The target is the damage-inducible protein DinB from an Acidobacteriota bacterium, possibly just one domain of it.

Target sequence: MLFTKEGVIALHAWTHERLDTVFEHVRVLASPEFTQAISGFGQPSVRDQLAHILAAESGWIRRLKKLTSEKRELVSSRDLPALEAARKNVVSATQAYLRDLSELQLNTALETVPEEWVGPARSPAFILQHICTHAFHHKGQVAAMCRILGHPLPDTDLQR

Starting minibinder sequence: MTFEQFMYEEKVYDILVSMAADGDYTLETLDELEEELEELYEKGKITKDQLKIFKEHVEELKNR

The two are predicted to dock like this:
Amino acid sequence: MLFTKEGVIALHAWTHERLDTVFEHVRVLASPEFTQAISGFGQPSVRDQLAHILAAESGWIRRLKKLTSEKRELVSSRDLPALEAARKNVVSATQAYLRDLSELQLNTALETVPEEWVGPARSPAFILQHICTHAFHHKGQVAAMCRILGHPLPDTDLQR
Amino acid sequence: MTFEQFMYEEKVYDILVSMAADGDYTLETLDELEEELEELYEKGKITKDQLKIFKEHVEELKNR
């Protein structure tokens, strides 16, 4: 058993606390800057990065709950208040999912791991780890984008 | 759906998002993508529901 339930819940909460700082900071961007395409990023605007973080978490939780896929927007049309509202719903859904699991279920692989797979088991705990590290991965890109736009992001490292 | 099917969903969305953001596609490259999506479905790598959603995105790009 790699993770305690308390530990997984805490990491998810700490991740969204750092995203609180990001969402608050990006309010300083002018409207054209929020949606400005910046070369060299797979999610090309700050808006797209934030939308992607949320869509990825929601998508993984829906997969864990065995729900059907939802059609995504290819380019976000949500403004920042709508993304903030969406994030509250995404966080609530993840919290409810975690609340309803036993610690054994949290650490139980969902599928047989193929022989060629060298990573950890595909348990709900592993997927939550991915959700959080993925959020930090894209948060790092948002930090770079904000600096390029002239509005550097404050420190949002987990250890700060 | 399986973990593999969800991983293909993420990969396909990376492609579709890039196409939509950059406008860097032609009708030929969209037809090629659709053929690849059909092949993924035939091989069980994506579900019927995933194929339907992805084809809707391809059609939307064709009409931009």
């Amino acid at each position: 058993m790699l993770f305690t339930k308390e530990g997984v819940i805490a990491l998810h909460a700490w991740t969204h606390e750092r995203l609180d700082t990001v969402f608050e900071h990006v309010r300083v961007l002018a409207s054209p800057e929020f949606t400005q395409a910046i070369s060299g990023f797979g999610q090309p605007s700050v808006r797209d990065q934030l939308a992607h973080i949320l869509a990825a978490e929601s998508g993984w939780i829906r997969r864990l709950k065995k729900l059907t896929s939802e059609k995504r927007e290819l380019v976000s049309s949500r403004d920042l208040p709508a993304l903030e509202a969406a994030r509250k719903n995404v966080v609530s859904a993840t919290q409810a999912y975690l609340r309803d699991l036993s610690e054994l279920q949290l650490n139980t692989a969902l599928e047989t791991v193929p022989e060629e797979w060298v990573g950890p088991a595909r348990s709900p705990a592993f997927i939550l780890q991915h959700i959080c590290t993925h959020a930090f991965h894209h948060k790092g890109q948002v930090a770079a984008m904000c600096r390029i736009l002239g509005h550097p992001l404050p420190d949002t490292d987990l250890q700060r | 759906m399986t973990f593999e099917q969800f991983m293909y969903e993420e990969k396909v969305y990376d492609i579709l998002v890039s196409m939509a953001a950059d406008g860097d596609y032609t009708l030929e490259t969209l037809d090629e993508l659709e053929e690849e999506l059909e092949e993924l479905y035939e091989k069980g790598k994506i579900t019927k529901d995933q194929l339907k959603i992805f084809k809707e995105h391809v059609e939307e790009l064709k009409n931009r």

All complexes described here are computer models, and the binding outcomes drawn from them are predictions, not measurements.

What does D49K, a charge reversal in the binder's third helix, do?

Result: Predicted affinity rises. Asp49 had no lasting contact with the target, whereas Lys49 lies against Ser69 in a target loop and hydrogen bonds to its backbone. The binder's Glu9 also bonds to that backbone, and its Phe6 meets the target's Thr68. Lysine's reach probably helps secure this loop. The variant becomes the baseline.

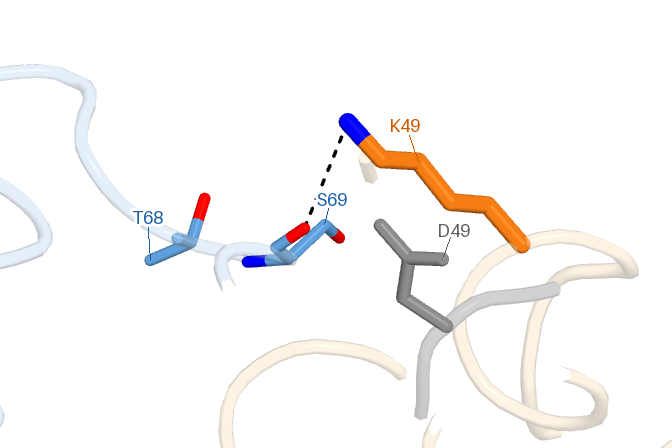
D49K near the target's Thr68 and Ser69, with the old side chain gray, the new one orange and target residues blue. Here and below, any dashes link polar atoms that lie close in one sampled model; a bond that most other predictions lack is treated as absent in the text.

What happens with A20V in the first helix and E56D in the third?

Result: Predicted affinity falls sharply. Val20 touches the target's Leu74 just as alanine did, but the shorter Asp56 gives up a salt bridge to the target's Lys71 and only grazes it. The binder's Asp22 also loses its bridge to the target's Arg78. Lost charge pairing may be responsible, though this trial cannot separate the swaps. Neither is kept.

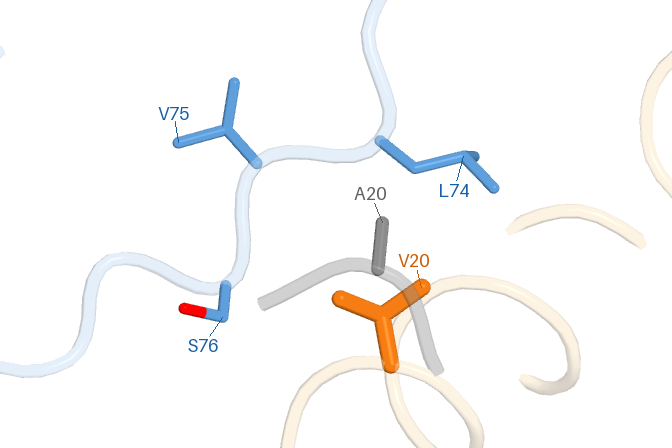
A20V beside the target's Leu74, Val75 and Ser76.

Can the first helix take E10Q, which trades an acid for its neutral amide?

Result: Predicted affinity drops steeply. Glu10 formed a salt bridge with the target's Arg72, and with glutamine the model finds no reliable placement for the binder. The side chains are similar in size, so the missing charge is the likely cause. Glu10 stays.

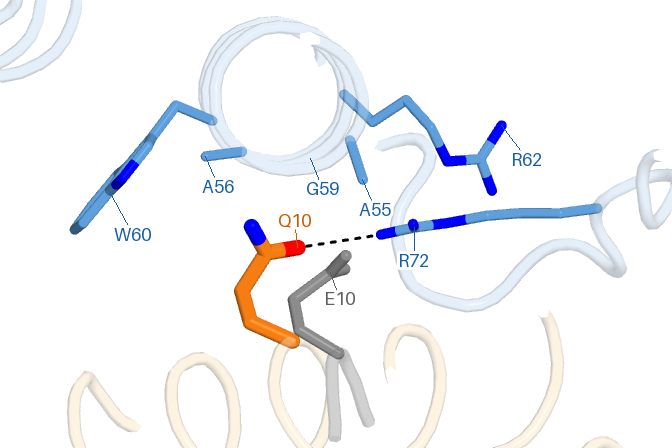
E10Q with the target's Ala55, Ala56, Gly59, Trp60, Arg62 and Arg72.

How does V17D in the first helix fare alongside H57L in the third?

Result: Predicted affinity holds about level. Val17 rested against the target's Arg78, while Asp17 meets its Val75 and hydrogen bonds to the backbone there. Leu57 keeps histidine's contacts with the target's Lys71 and Leu74 but cannot make its hydrogen bond to the Arg72 backbone. Elsewhere, salt bridges both form and break. Gains and losses may cancel, and the baseline is unchanged.

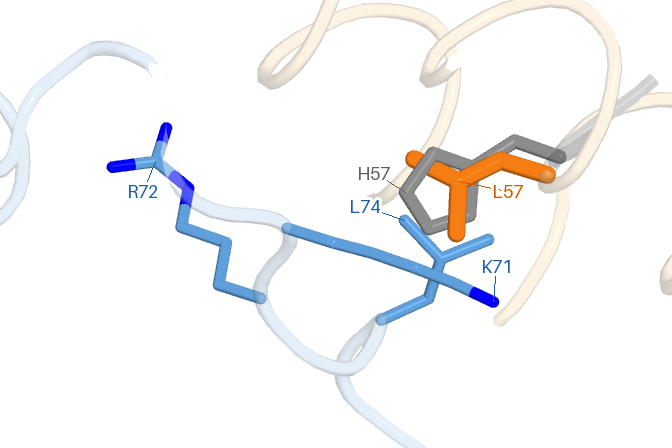
H57L among the target's Lys71, Arg72 and Leu74.

What follows from S18A, which removes a hydroxyl from the first helix?

Result: Predicted affinity falls. Ser18 only brushed the target's Arg78, and Ala18 has no stable partner. The binder shifts, with its Met1 and Phe6 leaving the target's Thr68 and its Met1 and Phe3 meeting Arg63. So faint an original contact does not readily explain the movement. Serine is retained.

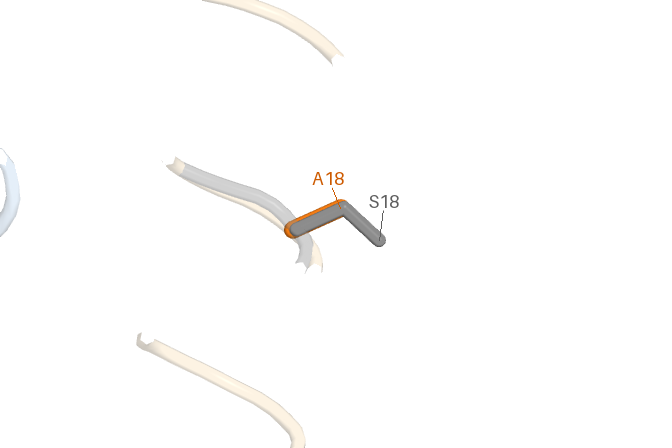
S18A with the old binder laid onto the new pose, where no target residue is close enough to draw.

And what of A20S, which adds a hydroxyl two positions along?

Result: Predicted affinity climbs. Ser20 preserves alanine's contact with the target's Leu74 and adds a hydrogen bond to the Val75 backbone. The binder's Ile53 also gains contact with the target's Glu70. A small polar side chain seems well suited to the exposed backbone of this loop. A20S joins D49K in the baseline.

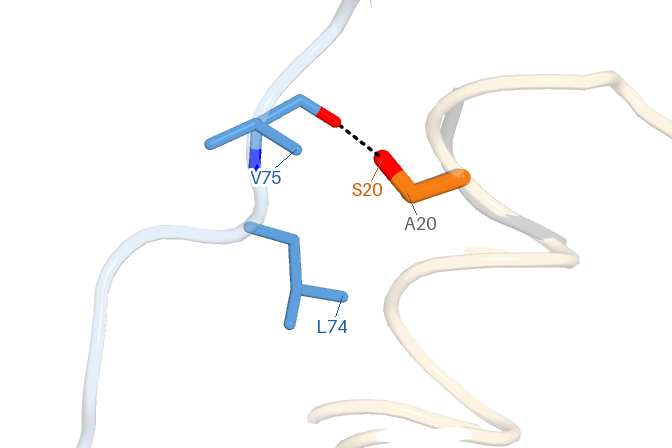
A20S next to the target's Leu74 and Val75.

Suppose E10Q is combined with D14E, one helical turn away?

Result: There is a large fall in predicted affinity. In the baseline, Glu10 bridges to the target's Arg62 and Arg72, while Asp14 has no regular partner. The variant cannot be docked with any certainty. E10Q had this effect alone, so the trial says little about Glu14. The pair is discarded.

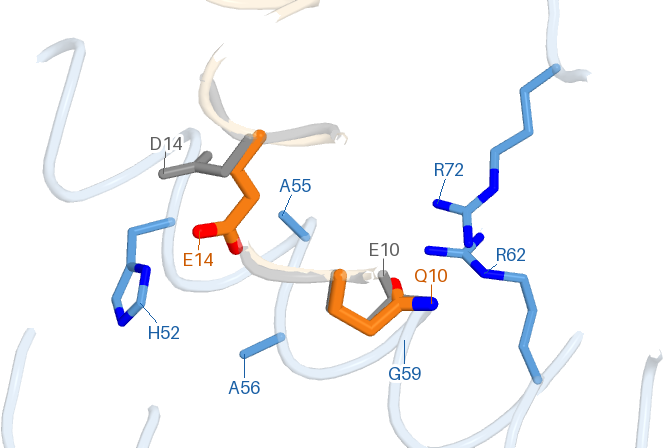
E10Q and D14E laid onto the earlier design's pose, near the target's His52, Ala55, Arg62 and Arg72.

What if D14E is paired with V17D?

Result: Predicted affinity rises. The longer Glu14 reaches a target helix that Asp14 did not engage, hydrogen bonding to His52 and lying against it and Ala55. Asp17 exchanges valine's contact with the target's Arg78 for a salt bridge to Arg72, plus contact and a backbone hydrogen bond at Val75. The binder's Glu9 and Glu10 release Arg72, while its Ala21 bonds backbone to backbone with Val75 and its Leu61 meets Leu74.

The acids appear to be spread more usefully across the target, although neither swap is tested alone. Both enter the baseline.

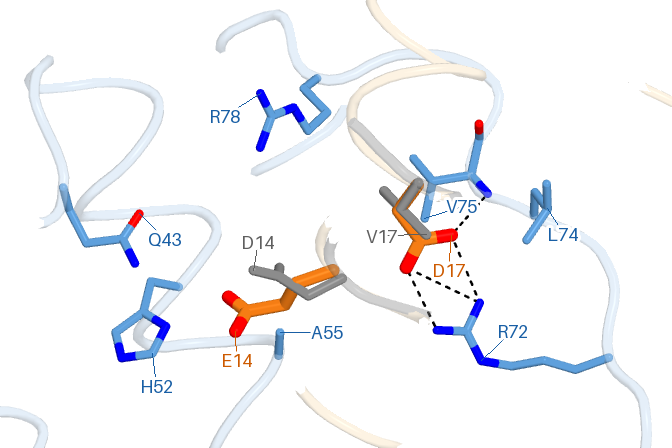
V17D and D14E with the target's His52, Ala55, Arg72, Val75 and Arg78.

With Asp17 now holding the target's Arg72, how does E10Q fare?

Result: Once more, predicted affinity falls sharply. Glu10 sat against the target's Gly59 and formed a salt bridge with Arg62, and Gln10 maintains neither contact. The binder's Glu14 also loses its hydrogen bond to His52 and its contact with Ala55. The charge at position 10 seems to steady the binder against this target helix, so Glu10 remains.

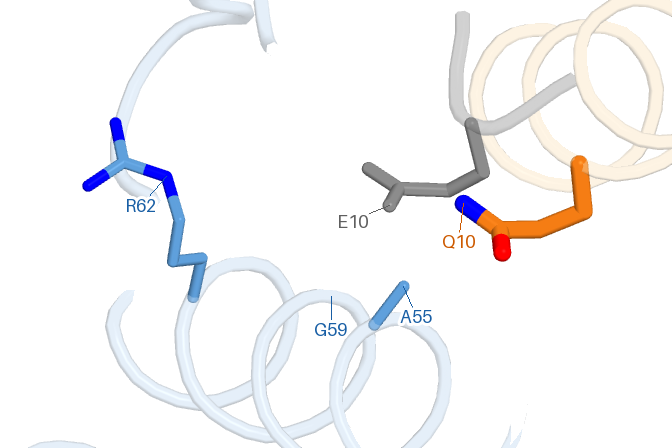
E10Q facing the target's Ala55, Gly59 and Arg62.

What comes of H57V in the third helix?

Result: Predicted affinity plunges. His57 nestled against the target's Lys71 and Leu74 and hydrogen bonded to the Arg72 backbone, but the valine variant has no dependable bound position. Leucine also lacked that bond and was tolerated, albeit alongside V17D. Valine's shorter reach, or its poorer fit in helices, is therefore a plausible explanation. His57 is kept.

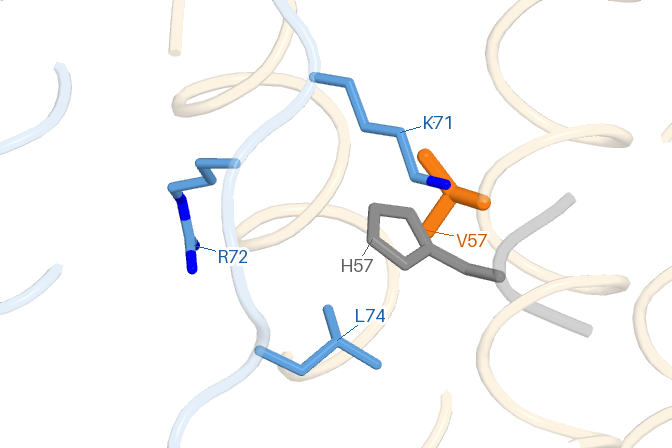
H57V laid onto the earlier design's pose, beside the target's Lys71, Arg72 and Leu74.

Does T2V, in the loop before the binder's first helix, make a difference?

Result: Predicted affinity falls a long way. Neither threonine nor valine holds onto the target, yet the binder's Ser20 and Ala21 lose their hydrogen bonds to the target's Val75, and its Phe6 leaves Gly59. Direct contacts at position 2 cannot explain this. Threonine often caps the start of a helix with its hydroxyl, so an indirect effect is possible. The baseline stands.

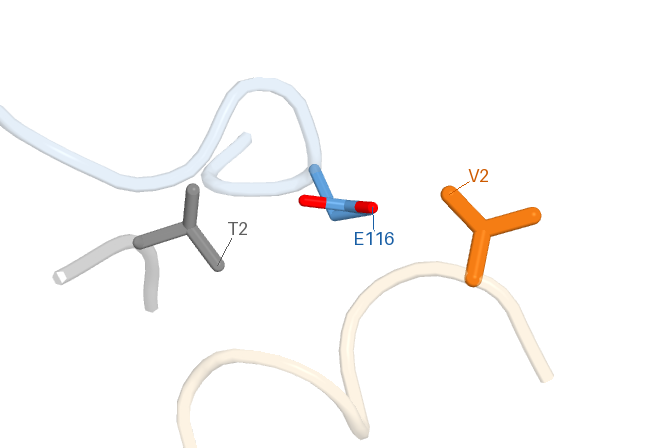
T2V with the old binder laid onto the new pose, near the target's Glu116.

How about E60D, which shortens an acid in the third helix?

Result: Predicted affinity is essentially unchanged. Asp60 makes the same salt bridge to the target's Lys71 as Glu60 did. The flexible lysine can presumably meet either acid from this position. The baseline keeps glutamate.

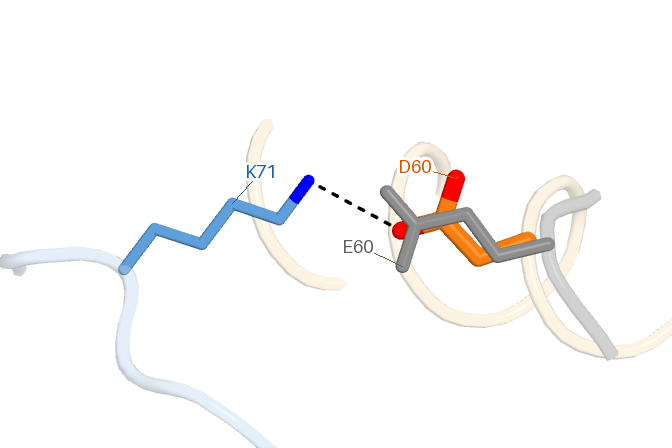
E60D beside the target's Lys71.

What do E56T and L61V do together in that same helix?

Result: Predicted affinity drops heavily. Glu56 supplied a salt bridge to the target's Lys71, and Leu61 leaned on its Leu74. With both replaced, the model cannot settle on a complex. The swaps remove a charge, shorten a hydrophobic side chain and introduce branching close to the backbone, which helices disfavor. Any of these could contribute, and neither swap is carried forward.

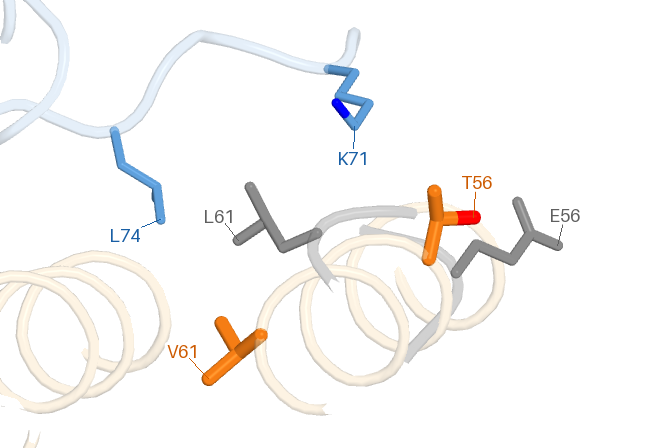
E56T and L61V with the target's Lys71 and Leu74.

What about S18T, which keeps the hydroxyl and adds a methyl group?

Result: The fall in predicted affinity is large. In this baseline, Ser18 hydrogen bonds to the target's Arg78, whereas Thr18 makes no persistent contact. The binder's Ala21 also loses its close fit with Val75, and its Glu14 leaves Ala55. Taken with S18A, this suggests the position needs both a hydroxyl and a compact shape. Ser18 stays.

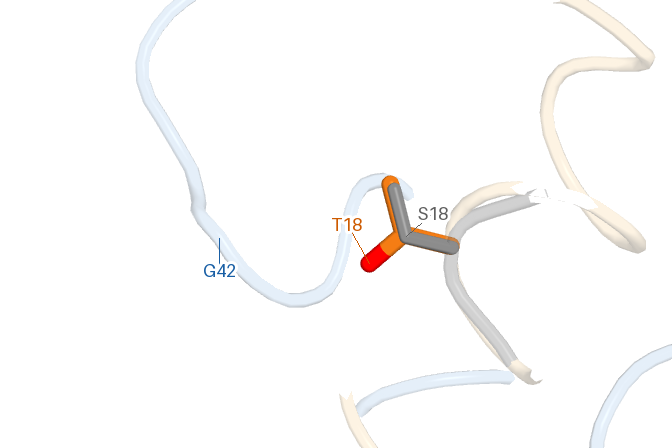
S18T with the old binder laid onto the new pose, near the target's Gly42.

What happens when A21H places a ring further along the first helix?

Result: Predicted affinity declines steeply. Ala21 tucked against the target's Val75, Ser77 and Arg78, with a backbone hydrogen bond to Val75. His21 gives these up and bonds to the backbone of the target's Thr35 instead, while the binder's Glu14 loses its bond to His52. The ring is probably too bulky for alanine's niche, and the swap is dropped.

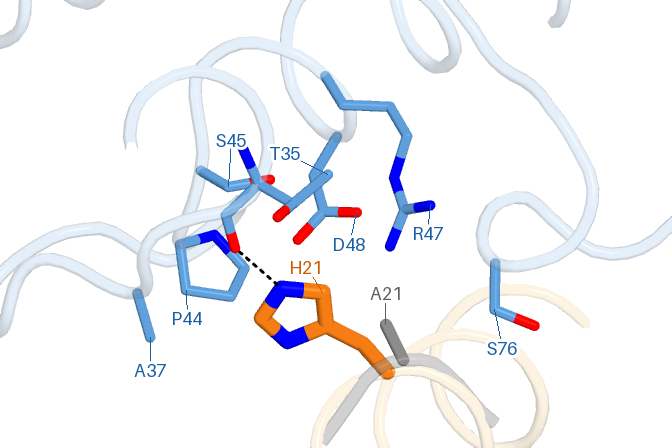
A21H with the old binder laid onto the new pose, near the target's Thr35, Arg47 and Ser76.

How does E9F, an aromatic in place of an acid in the first helix, turn out?

Result: Predicted affinity stays about the same. Glu9 hydrogen bonded to the backbone of the target's Ser69, while Phe9 rests against Thr68. The new surface contact may offset the lost bond. The baseline retains Glu9.

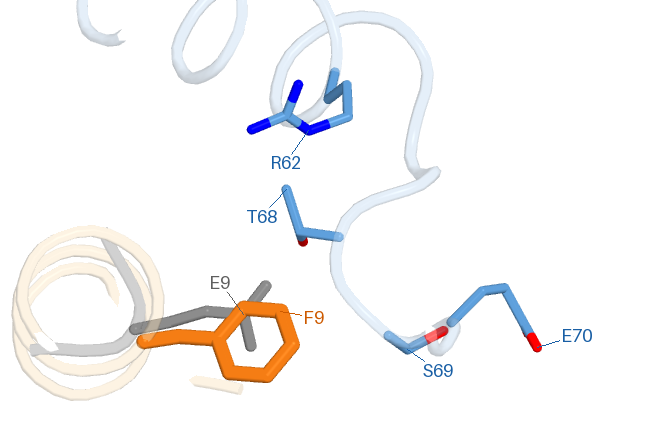
E9F with the target's Arg62, Thr68, Ser69 and Glu70.

The best design overall carries D14E, V17D, A20S and D49K. Its complex is modeled with confidence, and its predicted affinity is far above that of the starting binder.

Final sequence: MTFEQFMYEEKVYEILDSMSADGDYTLETLDELEEELEELYEKGKITKKQLKIFKEHVEELKNR

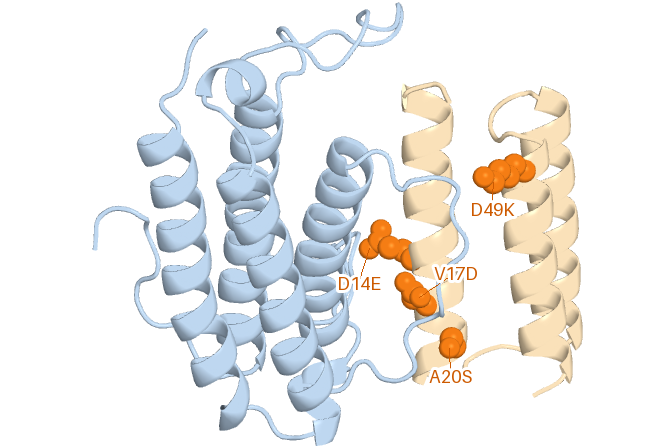
The whole final complex, with the target pale blue, the binder pale orange and the side chains that differ from the start as orange spheres.

What, then, does this target want from a binder? The predictions favor acids facing its basic residues: binder Glu10 for Arg62, Asp17 for Arg72, Asp22 for Arg47 and Arg78, and Glu56 and Glu60 for Lys71. The case is clearest for Glu10, and position 60 accepts either acid. Glu14, favored together with Asp17, has the length to reach the target's His52.

The models also favor hydrogen bonds to the backbone of the target loop spanning Thr68 to Arg78, supplied by the binder's Lys49, Tyr13, His57, Asp17, Ser20 and Ala21. Around these, the binder's Tyr13, Leu16, His57 and Leu61 cover the target's Leu74, while its Phe3 and Phe6 cover Trp60. Tyr13, Leu16 and those phenylalanines were never varied, so their roles rest on contacts alone.

Where the first helix meets the loop, the predictions prefer small residues: serine at binder positions 18 and 20, and alanine at 21. Position 9 has more latitude. They argue against neutralizing Glu10, putting bulk at 21, replacing Ser18 with alanine or threonine, or placing valine at 2 or 57. Shortening Glu56 also looks risky, although it was only tried together with other swaps.